The target is a bacterial nucleotidyl transferase of the AbiEii/AbiGii toxin family.

Target sequence: MPELRFGEILRVLTDHEVRFVVIGAIAAIAQGYPLTTQDIDITPARDPDNLERLAAALQELEARLRVPADEQGVEFPIDAQMLGNADMWTLRTPYGDLDVSYVPSGTGGYADLRRDARTETIEGVEVFIASLADIIRSKEAAGRVKDQAQLPALRRTLELLRERERRAQE

Starting minibinder sequence: NKLLEKAYKKAYEKIKKREGKKVADYYSDNLDGFAEALIRMAKKKKVKFTKKEYERRFSILAENFIREYREDGKIKEEVEKQ

This is the structural model for those sequences.
């Protein structure tokens, strides 16, 4: 199993009561996807109250804008109004990289992803993760070459998960 | 603030050069919001940002908007309707 190095990010988000669903590679890995990653992706709810909670969490995490040529990243204004000022943010923290996407391709955002989200404990933190079906749906809609390349393994992972869960219910 | 205004213009022109005027205009309100947020940050920290510091932050934001536009079909539809 790959070692997860983002537990502090999840802990801080949860301690600030941010409503979010973990998406992307971490969510897939938690459901059996056989790869490693150093990045965590989340879809937070975008209402003003949640953006305030997210801002407080990102301030505690000392989040900075991620830049290829700058290992520390670049400081930017972190407040609820600013966080709502773009549909996605690529961030760097002392605990690892964090990507925020309010409306991943092919999804309706937090409310949509939350519907079939699974509860998982990752590094001692209980979080919602996007279902493999929703991850696949999103990558199919995005159409990027890198996303399309991941689909066969993701579909196989979903097949194995469903087979395992069917056997467990027998 | 002249330095902030110059950095703003450079970000707008970067988006315009890369994706066209309609896209740059689409993001102009977001650039305005970022400018306001930078003013609040500088005041709270009691610092004056240099030309290079303003330009760096606006350039990064412009790159984020360009990436966002390229990756989000709903944004592309919104821009095309303008």
């Amino acid at each position: 199993m790959p070692e997860l190095r983002f537990g502090e990010i999840l802990r801080v988000l949860t301690d600030h009561e941010v409503r979010f669903v973990v998406i992307g590679a971490i969510a897939a890995i938690a459901q059996g996807y056989p790869l490693t990653t150093q990045d965590i992706d989340i879809t937070p709810a975008r209402d003003p109250d949640n953006l305030e909670r997210l801002a407080a969490a990102l301030q505690e995490l000392e989040a900075r804008l991620r830049v290829p040529a700058d290992e520390q990243g670049v400081e930017f204004p972190i407040d609820a109004q600013m966080l709502g000022n773009a549909d996605m943010w690529t961030l760097r923290t002392p605990y690892g990289d964090l990507d925020v996407s309010y409306v991943p391709s092919g999804t309706g955002g937090y409310a949509d992803l939350r519907r079939d989200a699974r509860t998982e404990t990752i590094e001692g933190v209980e979080v919602f993760i996007a279902s493999l079906a929703d991850i696949i749906r999103s990558k199919e809609a995005a159409g990027r070459v890198k996303d399309q390349a991941q689909l066969p393994a993701l579909r196989r992972t979903l097949e194995l998960l469903r087979e395992r869960e069917r056997r467990a219910q027998e | 603030n002249k330095l902030l205004e110059k950095a703003y213009k450079k970000a707008y022109e970067k988006i315009k050069k890369r994706e066209g005027k309609k896209v740059a205009d689409y993001y102009s309100d977001n650039l305005d919001g970022f400018a306001e947020a930078l003013i609040r940050m500088a005041k709270k920290k009691k610092v004056k940002f240099t030309k290079k510091e303003y330009e760096r932050r606006f350039s990064i934001l412009a790159e984020n908007f360009i990436r966002e536009y390229r990756e989000d079909g709903k944004i592309k539809e919104e821009v095309e309707k303008q």

All structures and binding effects here are computed rather than measured, and they may be mistaken.

The first mutant carries N30->Q in helix 2 of the binder and is predicted to bind more weakly than the starting design. N30 hydrogen-bonds to both the side chain and the backbone of target N85, with its own backbone taking part. Glutamine offers the same amide on a longer arm, but its modelled position is too uncertain to assign contacts. The shorter reach of asparagine may be what fits here. The starting design remains the incumbent.

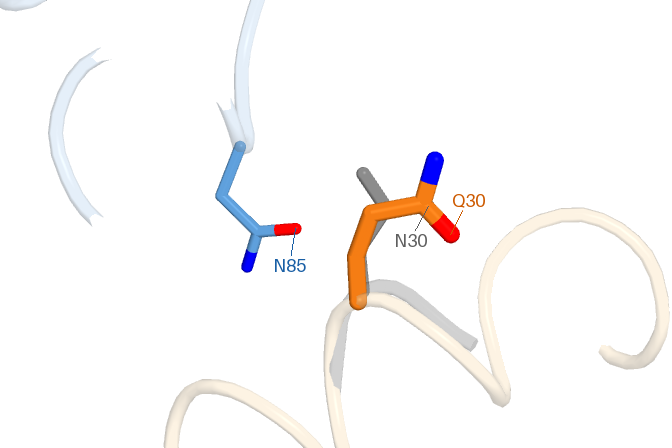
Binder N30->Q beside target N85, with the old side chain in gray, the new one in orange and the target in blue. Dashes in these pictures mark polar contacts in a single prediction; some don't hold up in repeat predictions, and the text doesn't count them.

With I60->A in helix 3, predicted affinity increases sharply. The isoleucine lies against target L65, V67 and V74, while the alanine keeps L65 and V74 and lets go of V67. Elsewhere, binder F34 gains packing against target F76, and binder R56 gains a hydrogen bond to the backbone of target G73, though it also comes near the positive charge of target R64. A plausible reading is that the branched side chain is too bulky for this hydrophobic patch, and a methyl group lets its neighbours settle closer. This mutant becomes the incumbent.

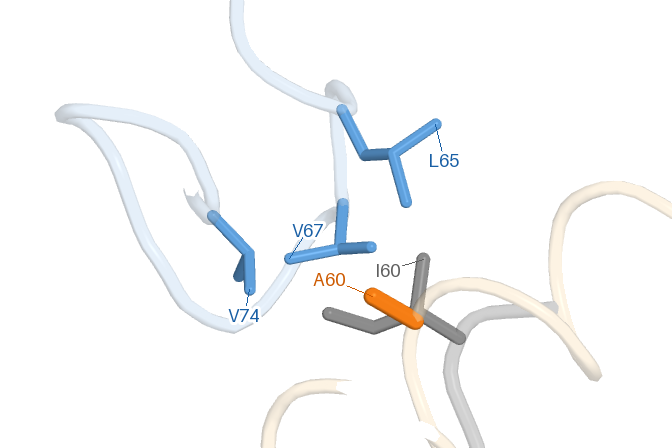
Binder I60->A with target L65, V67 and V74.

The next mutant combines E68->A in helix 3 with I75->L in helix 4, and it scores below the incumbent. E68 rests against target D87 and M88 and hydrogen-bonds to their backbones. Alanine retains only the packing with M88. Binder L75 makes fuller contact with target D87 than the isoleucine does, while binder N30 loses its backbone hydrogen bond to target N85. The bonds from E68 may be worth more than any relief from removing an acid near D87, but the effects of the two changes cannot be separated. Neither is kept.

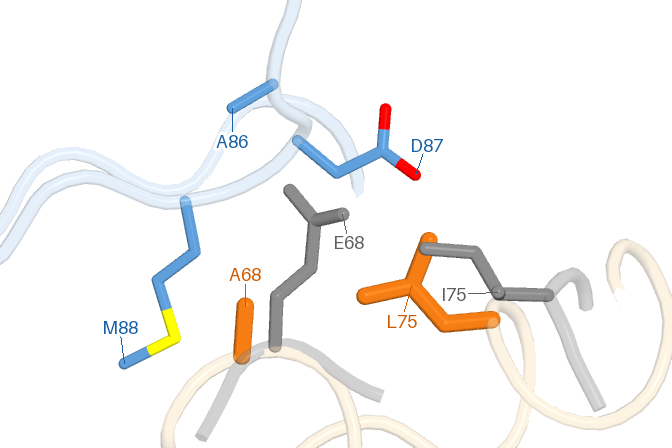
Binder E68->A and I75->L with target A86, D87 and M88.

A37->G, in helix 2, is predicted to be helpful. The alanine methyl sits against target P77, whereas glycine only grazes target P77 and M82. Less contact does not by itself explain a gain, and glycine usually costs a helix some stability. Perhaps the extra room lets helix 2 lie more comfortably across the rigid proline ring. The change joins I60->A in the incumbent.

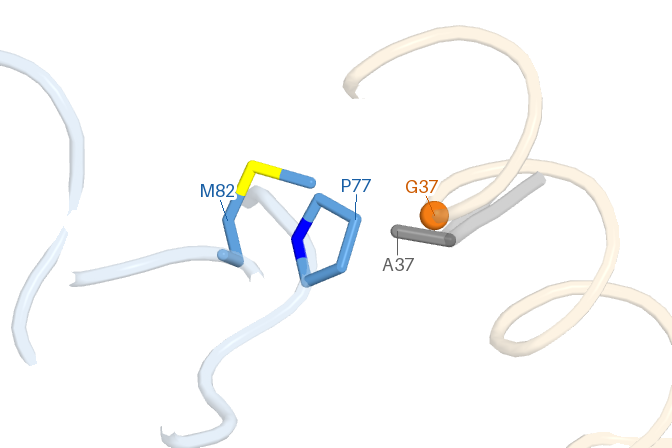
Binder A37->G with target P77 and M82.

L61->F in helix 3 leaves predicted affinity about where it is. Leucine contacts target W89, and phenylalanine keeps that contact while also reaching target L65 and M82. An aromatic ring is chemically at home among these nonpolar side chains, yet the wider contact brings no clear benefit in this setting. The incumbent keeps L61.

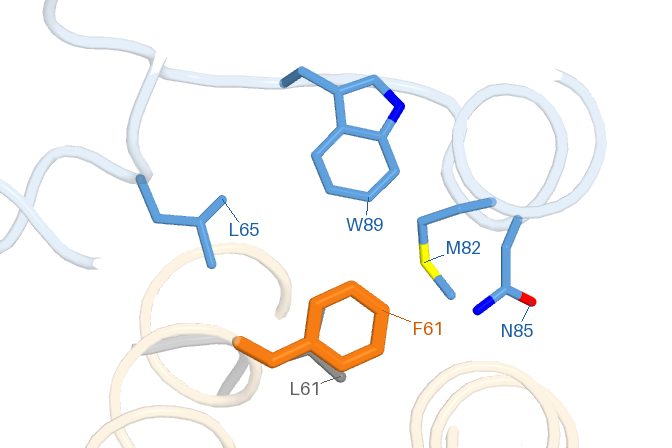
Binder L61->F with target L65, M82, N85 and W89.

Together, D29->N in helix 2 and R67->K in helix 3 are predicted to be harmless. Binder residue 29 only brushes target N85, whether it is an acid or an amide. At binder position 67, lysine preserves the packing against target T90 and adds target M88, and like the arginine it places a positive charge near target R66. Both changes are conservative and leave the local contacts much the same, which fits the flat result. The incumbent stands.

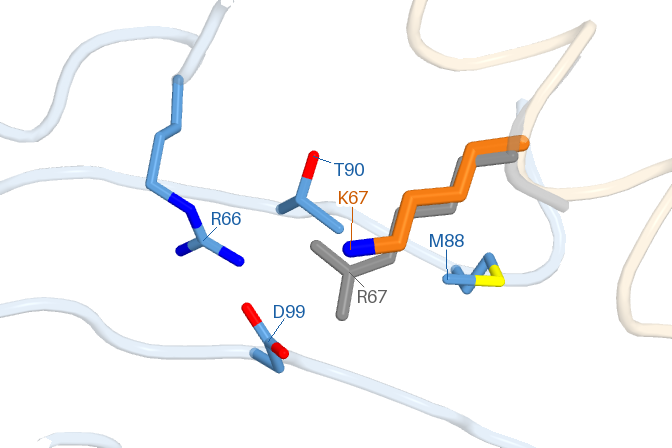
Binder R67->K with target R66, M88, T90 and D99.

The E13->K mutant, altered in helix 1, scores about level with the incumbent. Neither glutamate nor lysine makes a lasting contact with the target from here, which is probably why even a charge reversal has so little effect. The change is not carried forward.

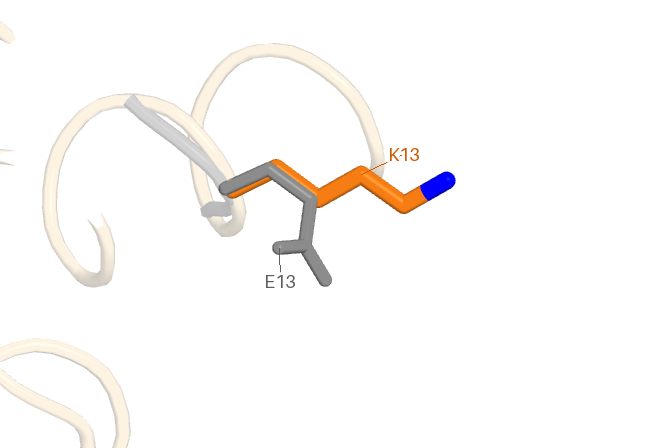
Binder E13->K, with no target residue near enough to be drawn.

A mutant with G33->L and M41->H, both in helix 2, is expected to bind about as well as the incumbent. G33 makes only glancing contact with target M82 and N85, and leucine supplies a side chain that lies against target Q81 and N85. Meanwhile, the flexible M41 spans target E75, F76 and P77, of which the shorter, more polar histidine reaches only P77. A gain at one site may offset a loss at the other, or both may matter little. The pair is set aside.

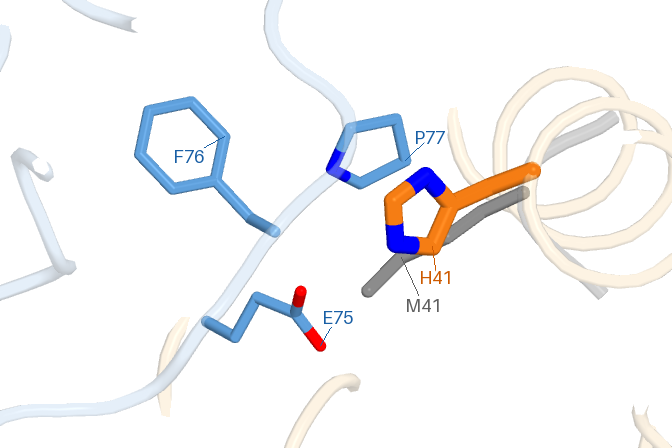
Binder M41->H with target E75, F76 and P77.

R56->E in helix 3 is predicted to be harmless. The arginine forms a salt bridge with target D70, hydrogen-bonds to the backbone of target G73 and leans on target V74. Glutamate gives up all of this except a faint touch on V74. It also removes a positive charge from the neighbourhood of target R64, which might compensate. Alternatively, these polar contacts may be worth little in competition with water. The incumbent retains R56.

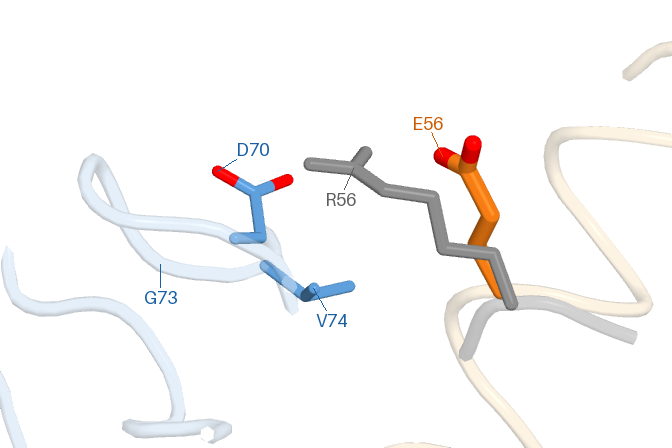
Binder R56->E with target D70, G73 and V74.

At the same position, R56->K also scores about even with the incumbent. Lysine keeps the salt bridge to target D70 and the packing against target V74, but loses the bond to target G73 and the proximity to target R64. Binder E71 gains packing against target R144, and binder R57 loses its packing with V74. Since arginine, lysine and glutamate all fare alike, the D70 salt bridge appears dispensable. The incumbent is unchanged.

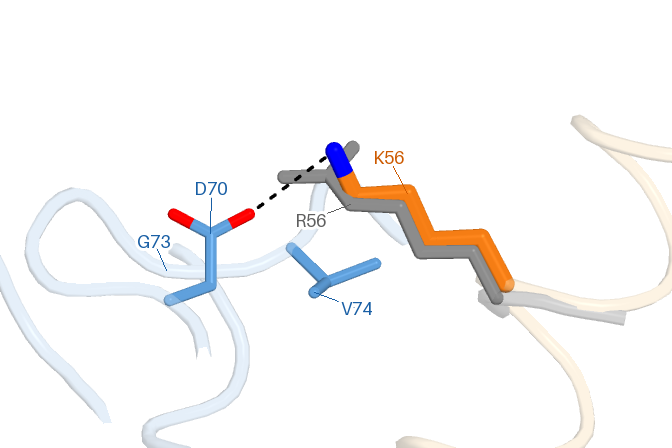
Binder R56->K with target D70, G73 and V74.

The mutant pairing L61->F with F65->L, both in helix 3, is predicted to bind more tightly. Binder F61 lies against target W89, as the leucine does. Binder F65 rests on target A86, which the smaller leucine hardly reaches, and binder R57 gains packing against target E75. Because L61->F alone makes no clear difference to the same incumbent, the gain seems to need F65->L, either on its own or in partnership. The two positions are about a helical turn apart, so a ring at 61 may fit better when its neighbour is smaller. Both changes enter the incumbent.

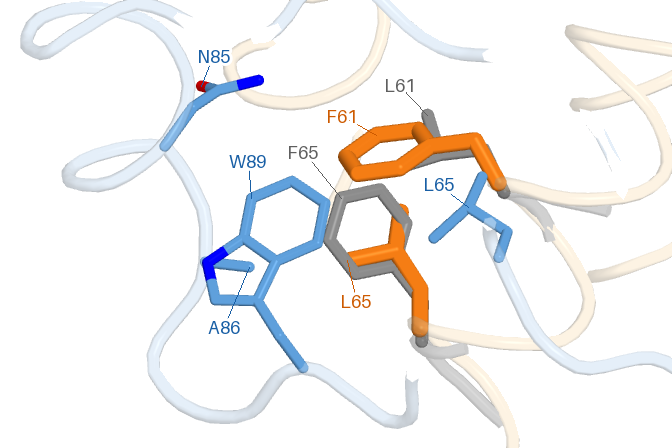
Binder L61->F and F65->L with target L65, N85, A86 and W89.

Predicted affinity holds steady with E63->R in helix 3. Glutamate contacts target V67, and the longer arginine extends to target P68 as well. Neither forms a salt bridge, so the contact probably relies on the hydrocarbon part of the side chain and tolerates either charge at the tip. E63 stays.

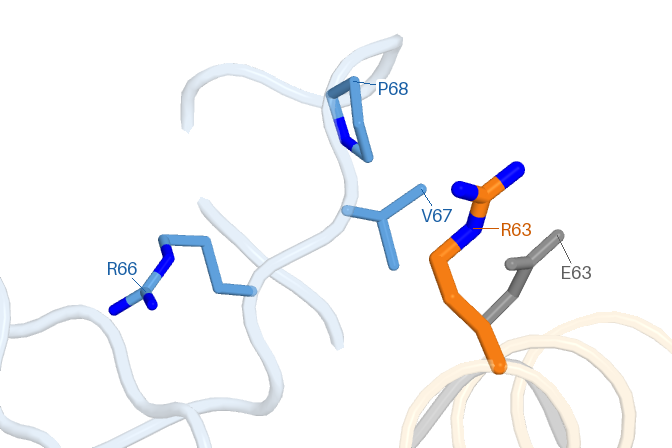
Binder E63->R with target R66, V67 and P68.

The R57->K mutant, also in helix 3, is expected to be neither a stronger nor a weaker binder. R57 lies along target V74 and E75, with a hydrogen bond to the E75 backbone and a salt bridge to its side chain. Lysine keeps the V74 packing and the backbone bond but loses the rest. Binder R67 also loses its hydrogen bonds to target T90 and the backbone of target R66. The lost interactions appear to be nonessential, at least while a long, flexible donor still reaches the E75 backbone. The change is not adopted.

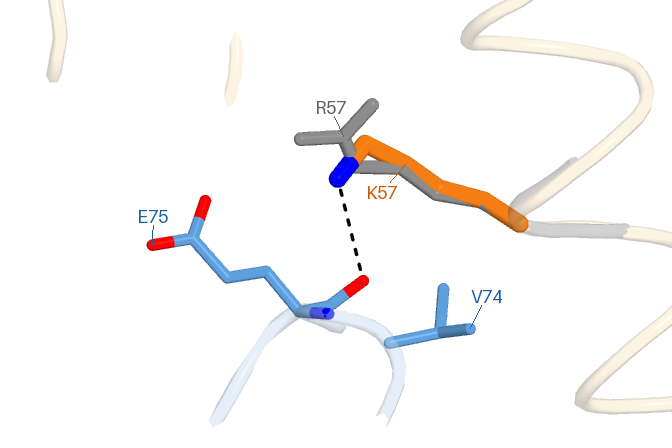
Binder R57->K with target V74 and E75.

When R57->Y and R67->E are made together in helix 3, predicted affinity decreases. Tyrosine lies against target E75, F76 and P77, but lacks the arginine's salt bridge and backbone hydrogen bond to E75. Binder E67 contacts target M88 and gives up the bonds to target R66 and T90. Contacts on helix 2 shift as well: binder F34 loses target F76 and P77, and binder N30 loses its backbone bond to target N85, while binder L38 gains target M82 and binder M41 gains target I78 and D79. The tyrosine may be displacing F34 from its patch, although the charge reversal at 67 could share the blame. Both changes are dropped.

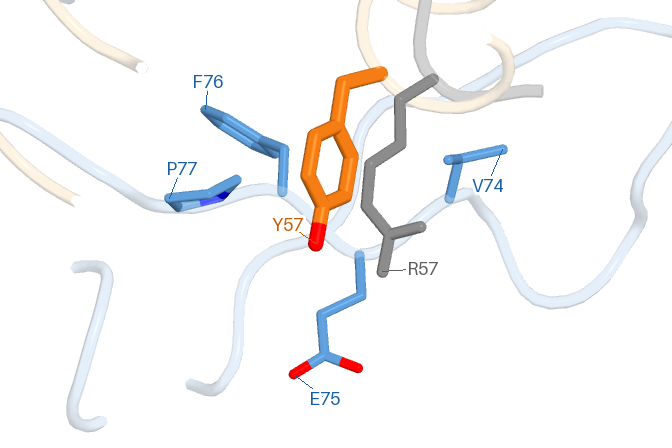
Binder R57->Y with target V74, E75, F76 and P77.

The combination of R57->H and E68->D, again in helix 3, is predicted to be harmful. Histidine still contacts target E75 and bonds to its backbone, but loses the salt bridge and the packing against target V74. Aspartate, a methylene shorter than glutamate, still touches target M88 and keeps its negative charge near target D87, yet no longer bonds to the backbone of either. Binder F34 also loses target F76. Keeping the repulsion without the hydrogen bonds looks like a poor trade, though neither change is tested alone. The incumbent stands.

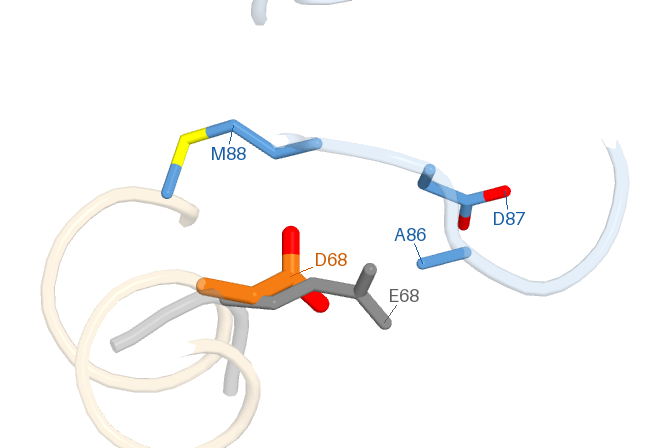
Binder E68->D with target A86, D87 and M88.

E71->G, at the end of helix 3, scores about the same as the incumbent. Glutamate lies against target M88 and forms a salt bridge with target R144, whereas glycine only skims target S105 and R144. Binder E63 also loses its contact with target V67. This ion pair seems to contribute little, perhaps because water serves the two charges nearly as well. The incumbent keeps E71.

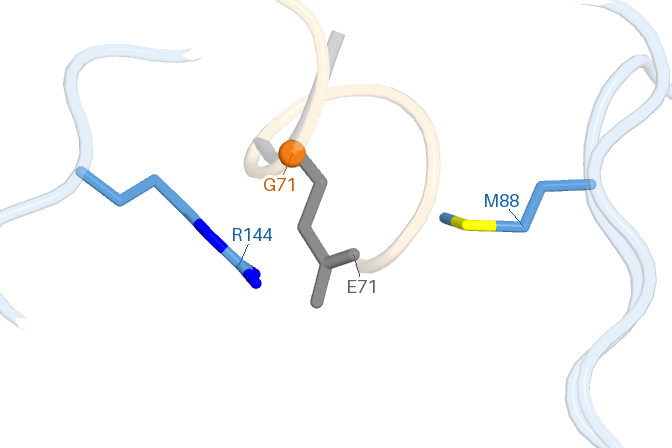
Binder E71->G with target M88 and R144.

The best design overall carries A37->G, I60->A, L61->F and F65->L. It is predicted to bind far more tightly than the starting design, and its interface is modelled with confidence.

Final sequence: NKLLEKAYKKAYEKIKKREGKKVADYYSDNLDGFAEGLIRMAKKKKVKFTKKEYERRFSAFAENLIREYREDGKIKEEVEKQ

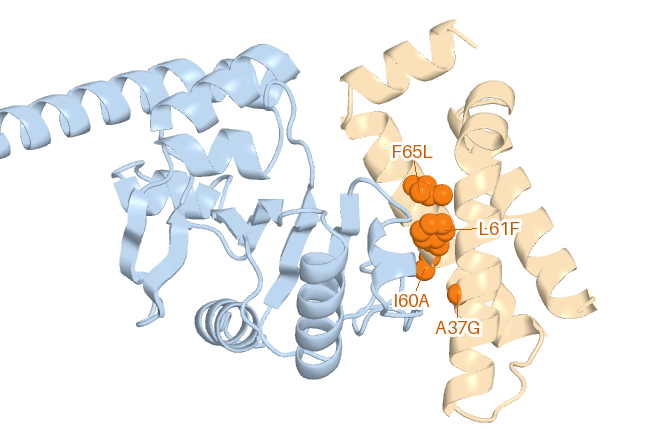
The final complex, with the target in pale blue, the binder in pale orange and the side chains that differ from the start as orange spheres.

For this target, the predictions favor a close nonpolar fit along binder helices 2 and 3, supported by hydrogen bonds to the target's backbone. Binder F34, L38 and M41 cover the patch around target P77, with glycine favored over alanine at nearby binder position 37. The strongest preference is for alanine over isoleucine at binder position 60, facing target L65 and V74. Phenylalanine at binder position 61, against target W89, is favored when paired with leucine at binder position 65.

Among the binder's polar positions, the predictions favor asparagine at 30 for target N85. On the less direct evidence of paired changes, they also favor glutamate at 68 for the backbone of target D87 and M88, and arginine or lysine at 57 for target V74 and E75. Binder N64 bonds to the backbone of target M88 and T90 in the final model, though no mutant tests it. Binder positions 13, 56, 63 and 71 accept the changes tried, and the salt bridges to target D70, E75 and R144 can each be lost without a clear predicted cost. The things to avoid are extra bulk at binder positions 37 and 60, a longer amide at 30 and, more tentatively, a ring at 57 or a side chain at 68 too short to reach the target's backbone.